The target is a YokE-like PH domain-containing protein from Listeria, possibly a single domain of it: MVLKLEDITAYINSIGYSSNKECIILGTAMPTGFSYALFGAVSVLDLKYNVLQLNDSGIIIIPISSTSGKIIEGEYIVIPKEEVTDIKFSKGMLGYTLEVVTSKGNLKFKVRKKMLGANWHSANLENILKN

The starting binder is a nanobody (VHH), numbered sequentially along its chain: QVQLQESGGGLVQAGSSLRLACAATGSFSDFNNTGWYRQAPGKQRGMVAIIEDGGRTTYADSVKGRFTISRDNAKNTVYLQMNSLKPEDTATYYCHASTKRPQKDGVTFRFYWGQGTQVTVSS

Predicted complex (target, then binder):
């Protein structure tokens, strides 16, 4: 399965937001109290991969189907940049824990260094970390 | 604690100039990026201009050639010179700054905002 950046950026534009293909990475949502309010307990427990765009407009979170490997349209979350206070990457054995600190709560994602089927992921992650 | 304070907004005619200033209570040498964002009612907050610690600047396409960002480290102040103002430039302008703090096993990005200053450009 191959997830193409072109499909992701086209979708982001179609829902009315600016896209930047260099600011897009993948991550698995980790349960938090805030994430249950946003994603629902069942969706978070599925441990789905999400597309994460981290750019000047804020953070866009788009779930990925575990069956098709494609983005799930119509189920996105946008966190405006002015609501984000911190973005923290903490290195682990296979990648990073990404924590997004917002005025309304925190979100956490596991972000691997490499992702099969998304050859753009590692380069974009490096660029975000060097920002 | 870092605080950002904007000044210089107002109501002006199209074709006029304004200069916005943003003063910081901390040292600008601690910020990797400083700059200006703007937000019109019902729209997303968007980048206008960014100046990096090394002096590199980035502008939104809609303001290139009309706006100039500059930074005075001795005064801990960032300026936005806005020339040839258009009604489309009407917005609340926010000072923005970010830090990048290396950690033992990671990195933390932190973002700071001013309270905003209104710029209104009448035709």
């Amino acid at each position: 399965m191959v997830l193409k950046l072109e499909d992701i950026t086209a979708y982001i534009n179609s829902i009315g937001y600016s896209s930047n293909k260099e600011c897009i990475i993948l991550g698995t949502a980790m349960p938090t109290g805030f994430s249950y309010a946003l994603f629902g307990a069942v969706s978070v427990l599925d441990l789905k991969y999400n597309v994460l765009q981290l750019n000047d407009s804020g953070i866009i979170i788009i779930p990925i189907s575990s069956t098709s490997g494609k983005i799930i349209e119509g189920e996105y979350i946008v966190i405006p940049k002015e609501e984000v206070t911190d973005i923290k990457f903490s290195k682990g054995m296979l990648g990073y824990t990404l924590e997004v600190v917002t005025s309304k709560g925190n979100l956490k994602f596991k972000v691997r260094k490499k992702m099969l089927g998304a050859n753009w992921h590692s380069a974009n992650l490096e660029n975000i970390l060097k920002n | 604690q870092v605080q950002l304070q904007e000044s210089g907004g107002g109501l002006v005619q199209a074709g006029s100039s304004l200069r916005l200033a943003c003063a910081a209570t901390g040292s600008f040498s601690d910020f990797n990026n400083t700059g200006w964002y703007r937000q019109a009612p019902g729209k997303q907050r968007g980048m206008v201009a960014i100046i990096e610690d090394g002096g590199r600047t980035t502008y939104a396409d809609s303001v290139k050639g009309r706006f100039t960002i500059s930074r005075d480290n001795a005064k801990n102040t960032v300026y936005l010179q806005m020339n040839s103002l258009k009604p489309e430039d009407t917005a609340t302008y926010y000072c923005h700054a970010s830090t990048k703090r290396p950690q033992k096993d990671g990195v933390t990005f932190r973002f700071y905002w001013g309270q905003g200053t209104q710029v209104t450009v009448s035709s």

The site centers on a target strand running from Thr85 to Lys91. The binder's CDR3 lies alongside it, with Phe111, Phe109, Val107 and Asp105 forming backbone hydrogen bonds to target Thr85, Ile87, Phe89 and Lys91, respectively. Binder Lys100 reaches the target's C-terminal helix, while framework residues meet target Tyr17, Asp56, Lys81 and Glu82.

All structures and outcomes here are computed, and none is confirmed by experiment. Each variant is made from and compared with the parent, the best design so far.

## Variant 1: F109H

The F109H substitution is predicted to reduce affinity. Binder Phe109 packs against target Ile87, Phe89 and Asn131, whereas histidine keeps only the backbone hydrogen bond to Ile87. The smaller, more polar ring probably suits this largely hydrophobic patch less well. Phe109 stays.

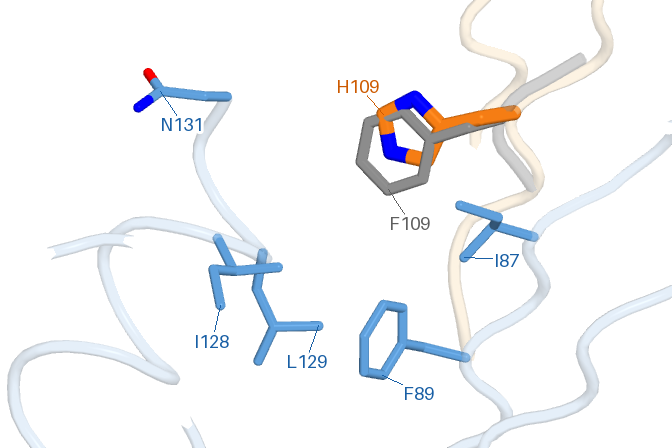
F109H near target Ile87, Phe89 and Asn131, with the old side chain gray, the new one orange and target residues blue. Each close-up shows one of several predicted models, with close polar atoms joined by dashes; some don't hold up in repeat predictions, and the text doesn't count them.

## Variant 2: K100R

Against the parent, K100R is modelled as stronger. Arginine preserves lysine's hydrogen bonds to the backbone of target Leu129 and Lys130 and adds packing against Lys130 and Asn131. Its broad guanidinium group plausibly suits the exposed carbonyls at a helix end. Elsewhere, binder Asn32 gains a hydrogen bond to the Asn131 backbone, and Phe111 gains contact with target Thr85 and Asp86. This variant becomes the parent.

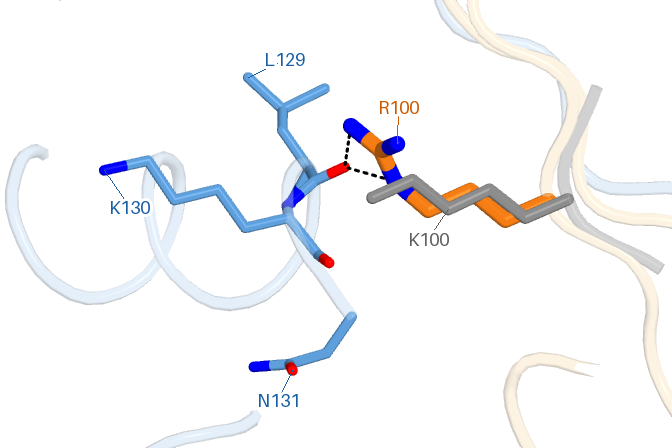
K100R beside target Leu129, Lys130 and Asn131.

## Variant 3: R100F

The R100F variant is expected to associate far less readily than the parent. The model cannot place it reliably, so its contacts are unknown. A phenyl ring cannot donate the hydrogen bonds that lysine and arginine offer the helix end, a likely cause. Arg100 is retained.

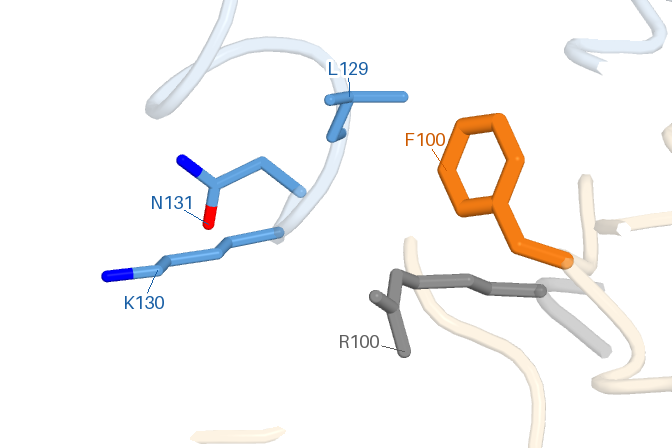
R100F laid onto the parent's pose, near target Leu129, Lys130 and Asn131.

## Variant 4: N32Q/V107W/T108W/R110H

Predicted binding of N32Q/V107W/T108W/R110H is far weaker than the parent's, and no dependable complex emerges. In the parent, Asn32 bonds to target Asn131, Val107 packs against Phe89 and Leu129, Thr108 rests on Lys88, and Arg110 forms a salt bridge with Asp86. Adjacent tryptophans may crowd the paired strands, but no edit can be singled out. None is kept.

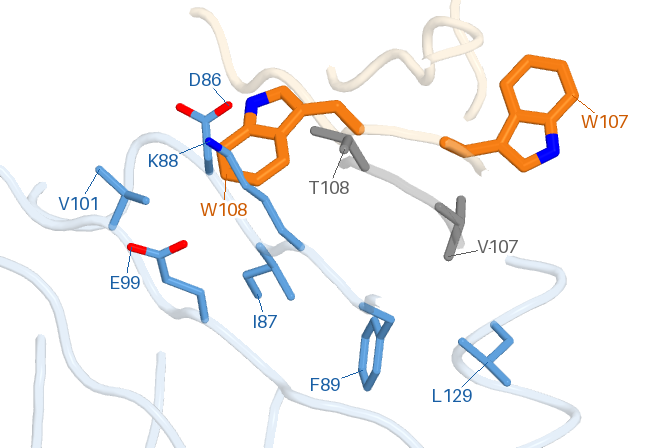
V107W and T108W laid onto the parent's pose, near target Ile87, Lys88, Phe89 and Leu129.

## Variant 5: R110Y

R110Y probably makes no real difference to predicted affinity. Tyrosine still packs against target Asp86 but gives up the salt bridge, and binder Asn32 loses its bond to Asn131. The ion pair thus appears dispensable, perhaps because water competes for it. The parent stands.

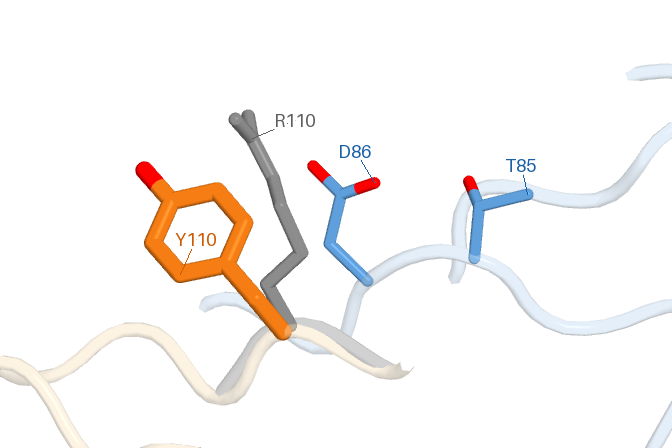
R110Y beside target Thr85 and Asp86.

## Variant 6: F111Y

With F111Y, computed affinity increases. Tyrosine keeps the backbone bond to target Thr85 and the packing against Val84 and Ile87. Packing on Thr85 and Asp86 drops away, as does binder Asn32's bond to Asn131, and the hydroxyl finds no evident partner. The contacts do not explain the gain. Tyr111 is carried forward.

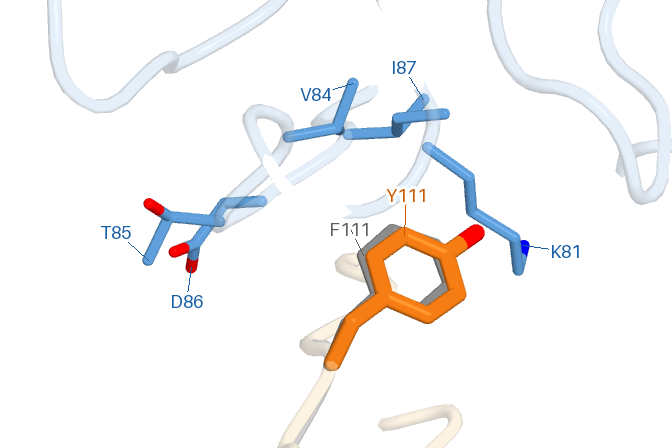
F111Y among target Lys81, Val84, Thr85, Asp86 and Ile87.

## Variant 7: F109T

The F109T substitution lowers predicted affinity. Threonine maintains the backbone bond to target Ile87 but loses the ring's packing against Ile87, Phe89, Leu129 and Asn131. Binder Arg100 also lets go of target Lys130. A short polar side chain seems unable to cover the patch between strand and helix, and the edit is dropped.

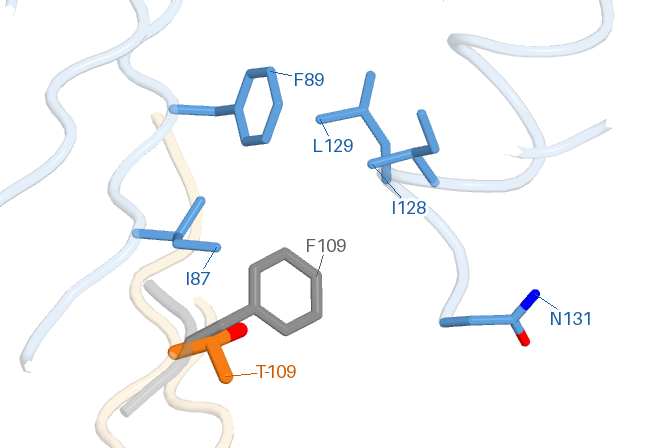
F109T facing target Ile87, Phe89, Leu129 and Asn131.

## Variant 8: N33K

N33K comes out stronger than the parent in the model. Asn33, in CDR1, has no consistent contact with the target, while lysine donates a hydrogen bond to the backbone of target Asn131. Its greater reach and positive charge probably suit this chain end. The variant becomes the parent.

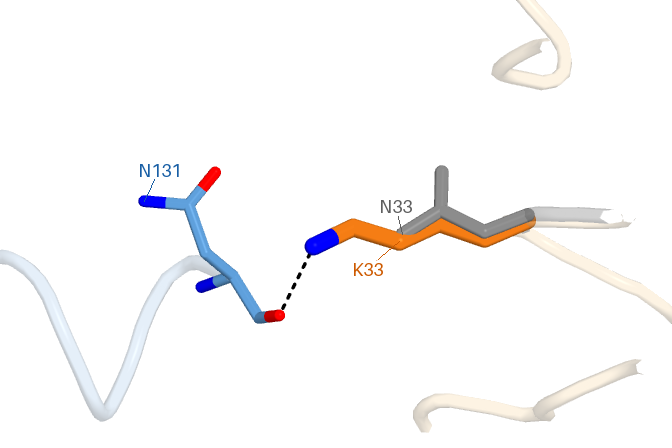
N33K near target Asn131.

## Variant 9: G106Y/V107F/R110S/Y111W

G106Y/V107F/R110S/Y111W is predicted to associate far less readily, with no trustworthy binding geometry. The edits replace Gly106, which only grazes the target strand, Val107 against target Phe89, Arg110 against Asp86, and Tyr111 against Lys81, Val84 and Ile87. Added aromatic bulk could obstruct strand pairing, although the individual effects cannot be separated. The parent is unchanged.

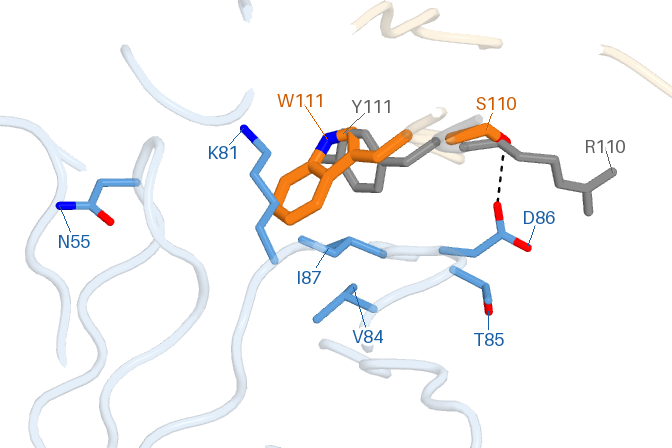
Y111W and R110S near target Lys81, Val84, Thr85, Asp86 and Ile87.

## Variant 10: F109V

For F109V, modelled binding is far weaker than the parent's. The backbone bond to target Ile87 survives, but packing against Ile87, Phe89, Leu129 and Asn131 disappears. Binder Lys33 loses its bond to Asn131, though Arg100 gains contact there. Since valine is nonpolar, hydrophobicity alone seems insufficient without the ring's size and reach. Phe109 remains.

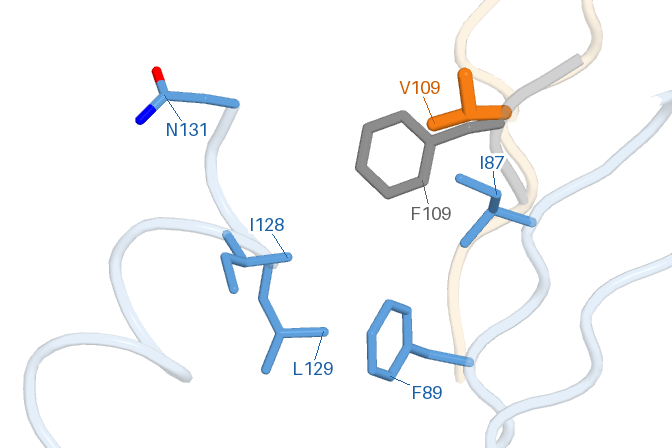
F109V facing target Ile87, Phe89, Leu129 and Asn131.

## Variant 11: G106S

G106S likely leaves predicted affinity where it was. Serine, like glycine, only brushes the target strand around Phe89 and Ser90. Binder Val107 and Thr108 lose their packing on target Phe89 and Lys88, respectively, with no clear penalty. A small side chain appears tolerable here, but the parent keeps Gly106.

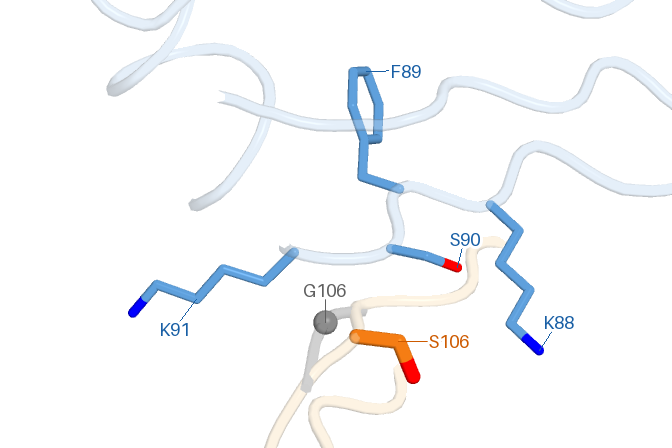
G106S along target Lys88, Phe89, Ser90 and Lys91.

## Variant 12: S98Q/D105N/V107I/Y111F

With S98Q/D105N/V107I/Y111F, predicted affinity rises above the parent's. Gln98 bonds to the backbone of target Asn131, which serine did not steadily contact, while binder Lys33 loses its own bond there. Asn105 and Ile107 preserve the backbone pairing with target Lys91 and Phe89, and packing at 107 shifts from Phe89 to Leu129. The restored Phe111 regains target Thr85 and Asp86, and binder Ile50 now touches target Asp56.

Longer side chains at 98 and 107 may engage the helix better, but no edit is isolated, and the reversal at 111 does not show phenylalanine to be superior. All four edits are carried forward.

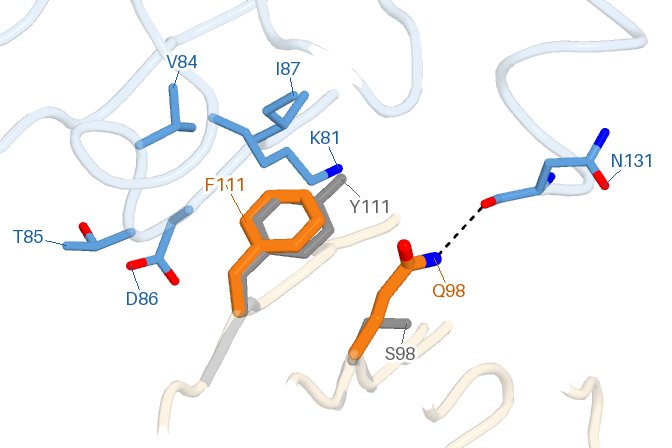
Y111F and S98Q with target Lys81, Val84, Thr85, Asp86, Ile87 and Asn131.

## Variant 13: P102E/Q103T/N105E/G106S

The P102E/Q103T/N105E/G106S combination is neutral for computed affinity. At previously unengaged positions, Glu102 forms a salt bridge with target Lys91 and Thr103 makes a backbone hydrogen bond to it. Glu105 keeps its backbone pairing, Ser106 packs on target Lys88, and Ile107 gains contact with Lys91. Binder Ile50 loses target Asp56, however, and Arg100 loses its bond to Lys130. The changes may offset one another, and the parent stands.

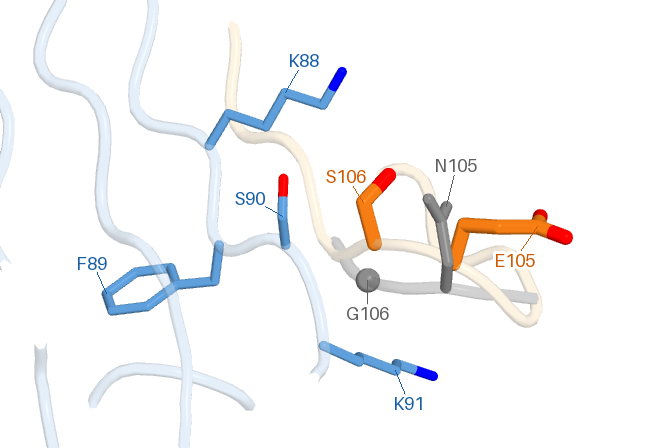
N105E and G106S along target Lys88, Phe89, Ser90 and Lys91.

## Variant 14: I50V

I50V and the parent are about equivalent in predicted binding. Shortening this CDR2 side chain removes its contact with target Asp56. Binder Tyr37 shifts its hydrogen bond from the backbone of Asp56 to the side chain, and binder His96 replaces Phe111 against target Lys81. This region seems able to rearrange at little cost. Ile50 stays.

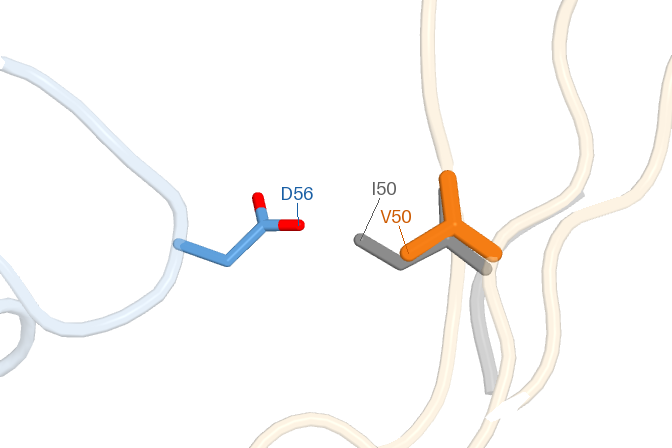
I50V near target Asp56.

## Variant 15: T108I

The T108I variant is expected to associate about as readily as the parent. Both side chains pack against target Lys88, and both are β-branched, which suits a strand. The hydroxyl appears unnecessary and the extra hydrophobicity unrewarded. Thr108 is retained.

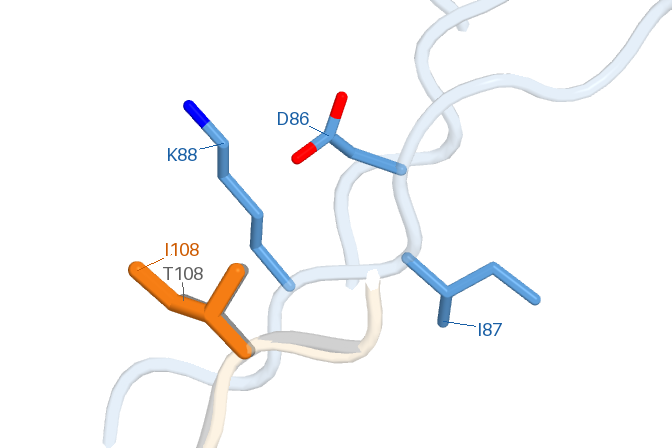
T108I beside target Asp86, Ile87 and Lys88.

## Variant 16: R110K

Modelled binding of R110K is on par with the parent's. Lysine keeps the salt bridge to target Asp86 but loses the packing, the converse of tyrosine. Neither interaction seems essential while the other remains. Arg110 stays.

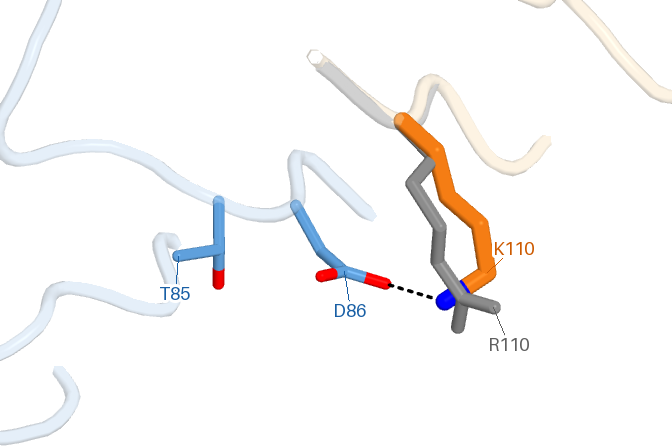
R110K beside target Thr85 and Asp86.

## What the target asks of a binder

The best design is variant 12, which carries N33K/S98Q/K100R/D105N/V107I relative to the start: QVQLQESGGGLVQAGSSLRLACAATGSFSDFNKTGWYRQAPGKQRGMVAIIEDGGRTTYADSVKGRFTISRDNAKNTVYLQMNSLKPEDTATYYCHAQTRRPQKNGITFRFYWGQGTQVTVSS

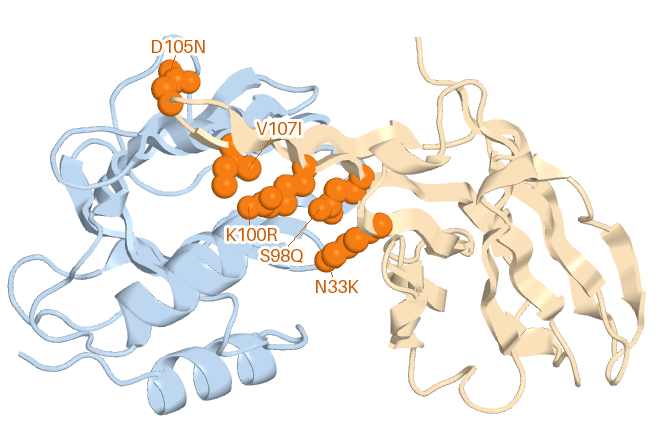
The final complex, with the target pale blue, the binder pale orange and side chains that differ from the start as orange spheres.

Its interface is modelled with confidence, and its predicted binding is far better than that of the starting design.

The predictions favor a CDR3 that pairs with the target strand through the backbone of binder positions 105, 107, 109 and 111. Phe109 is the clearest side-chain requirement, spanning target Ile87, Phe89, Leu129 and Asn131. Position 111 suits phenylalanine or tyrosine against target Val84 and Ile87, and 107 accommodates valine or isoleucine.

At the target's C-terminus, they favor long hydrogen-bond donors, most clearly Arg100. Gln98 also bonds there, though its benefit is untested alone. Lysine is preferred to asparagine at 33, and in the final complex forms a salt bridge with target Asp56. Framework Tyr37, Arg45 and Trp113 cover target Asp56, Lys81 and Glu82, but their preferences are unexplored.

Positions 50, 106, 108 and 110 tolerate the single edits tried, and extra contacts around target Lys91 bring no net predicted gain in the combination tested. The predictions argue against smaller or more polar residues at 109, phenylalanine at 100 and, less certainly, several new bulky aromatics at once along the paired strand.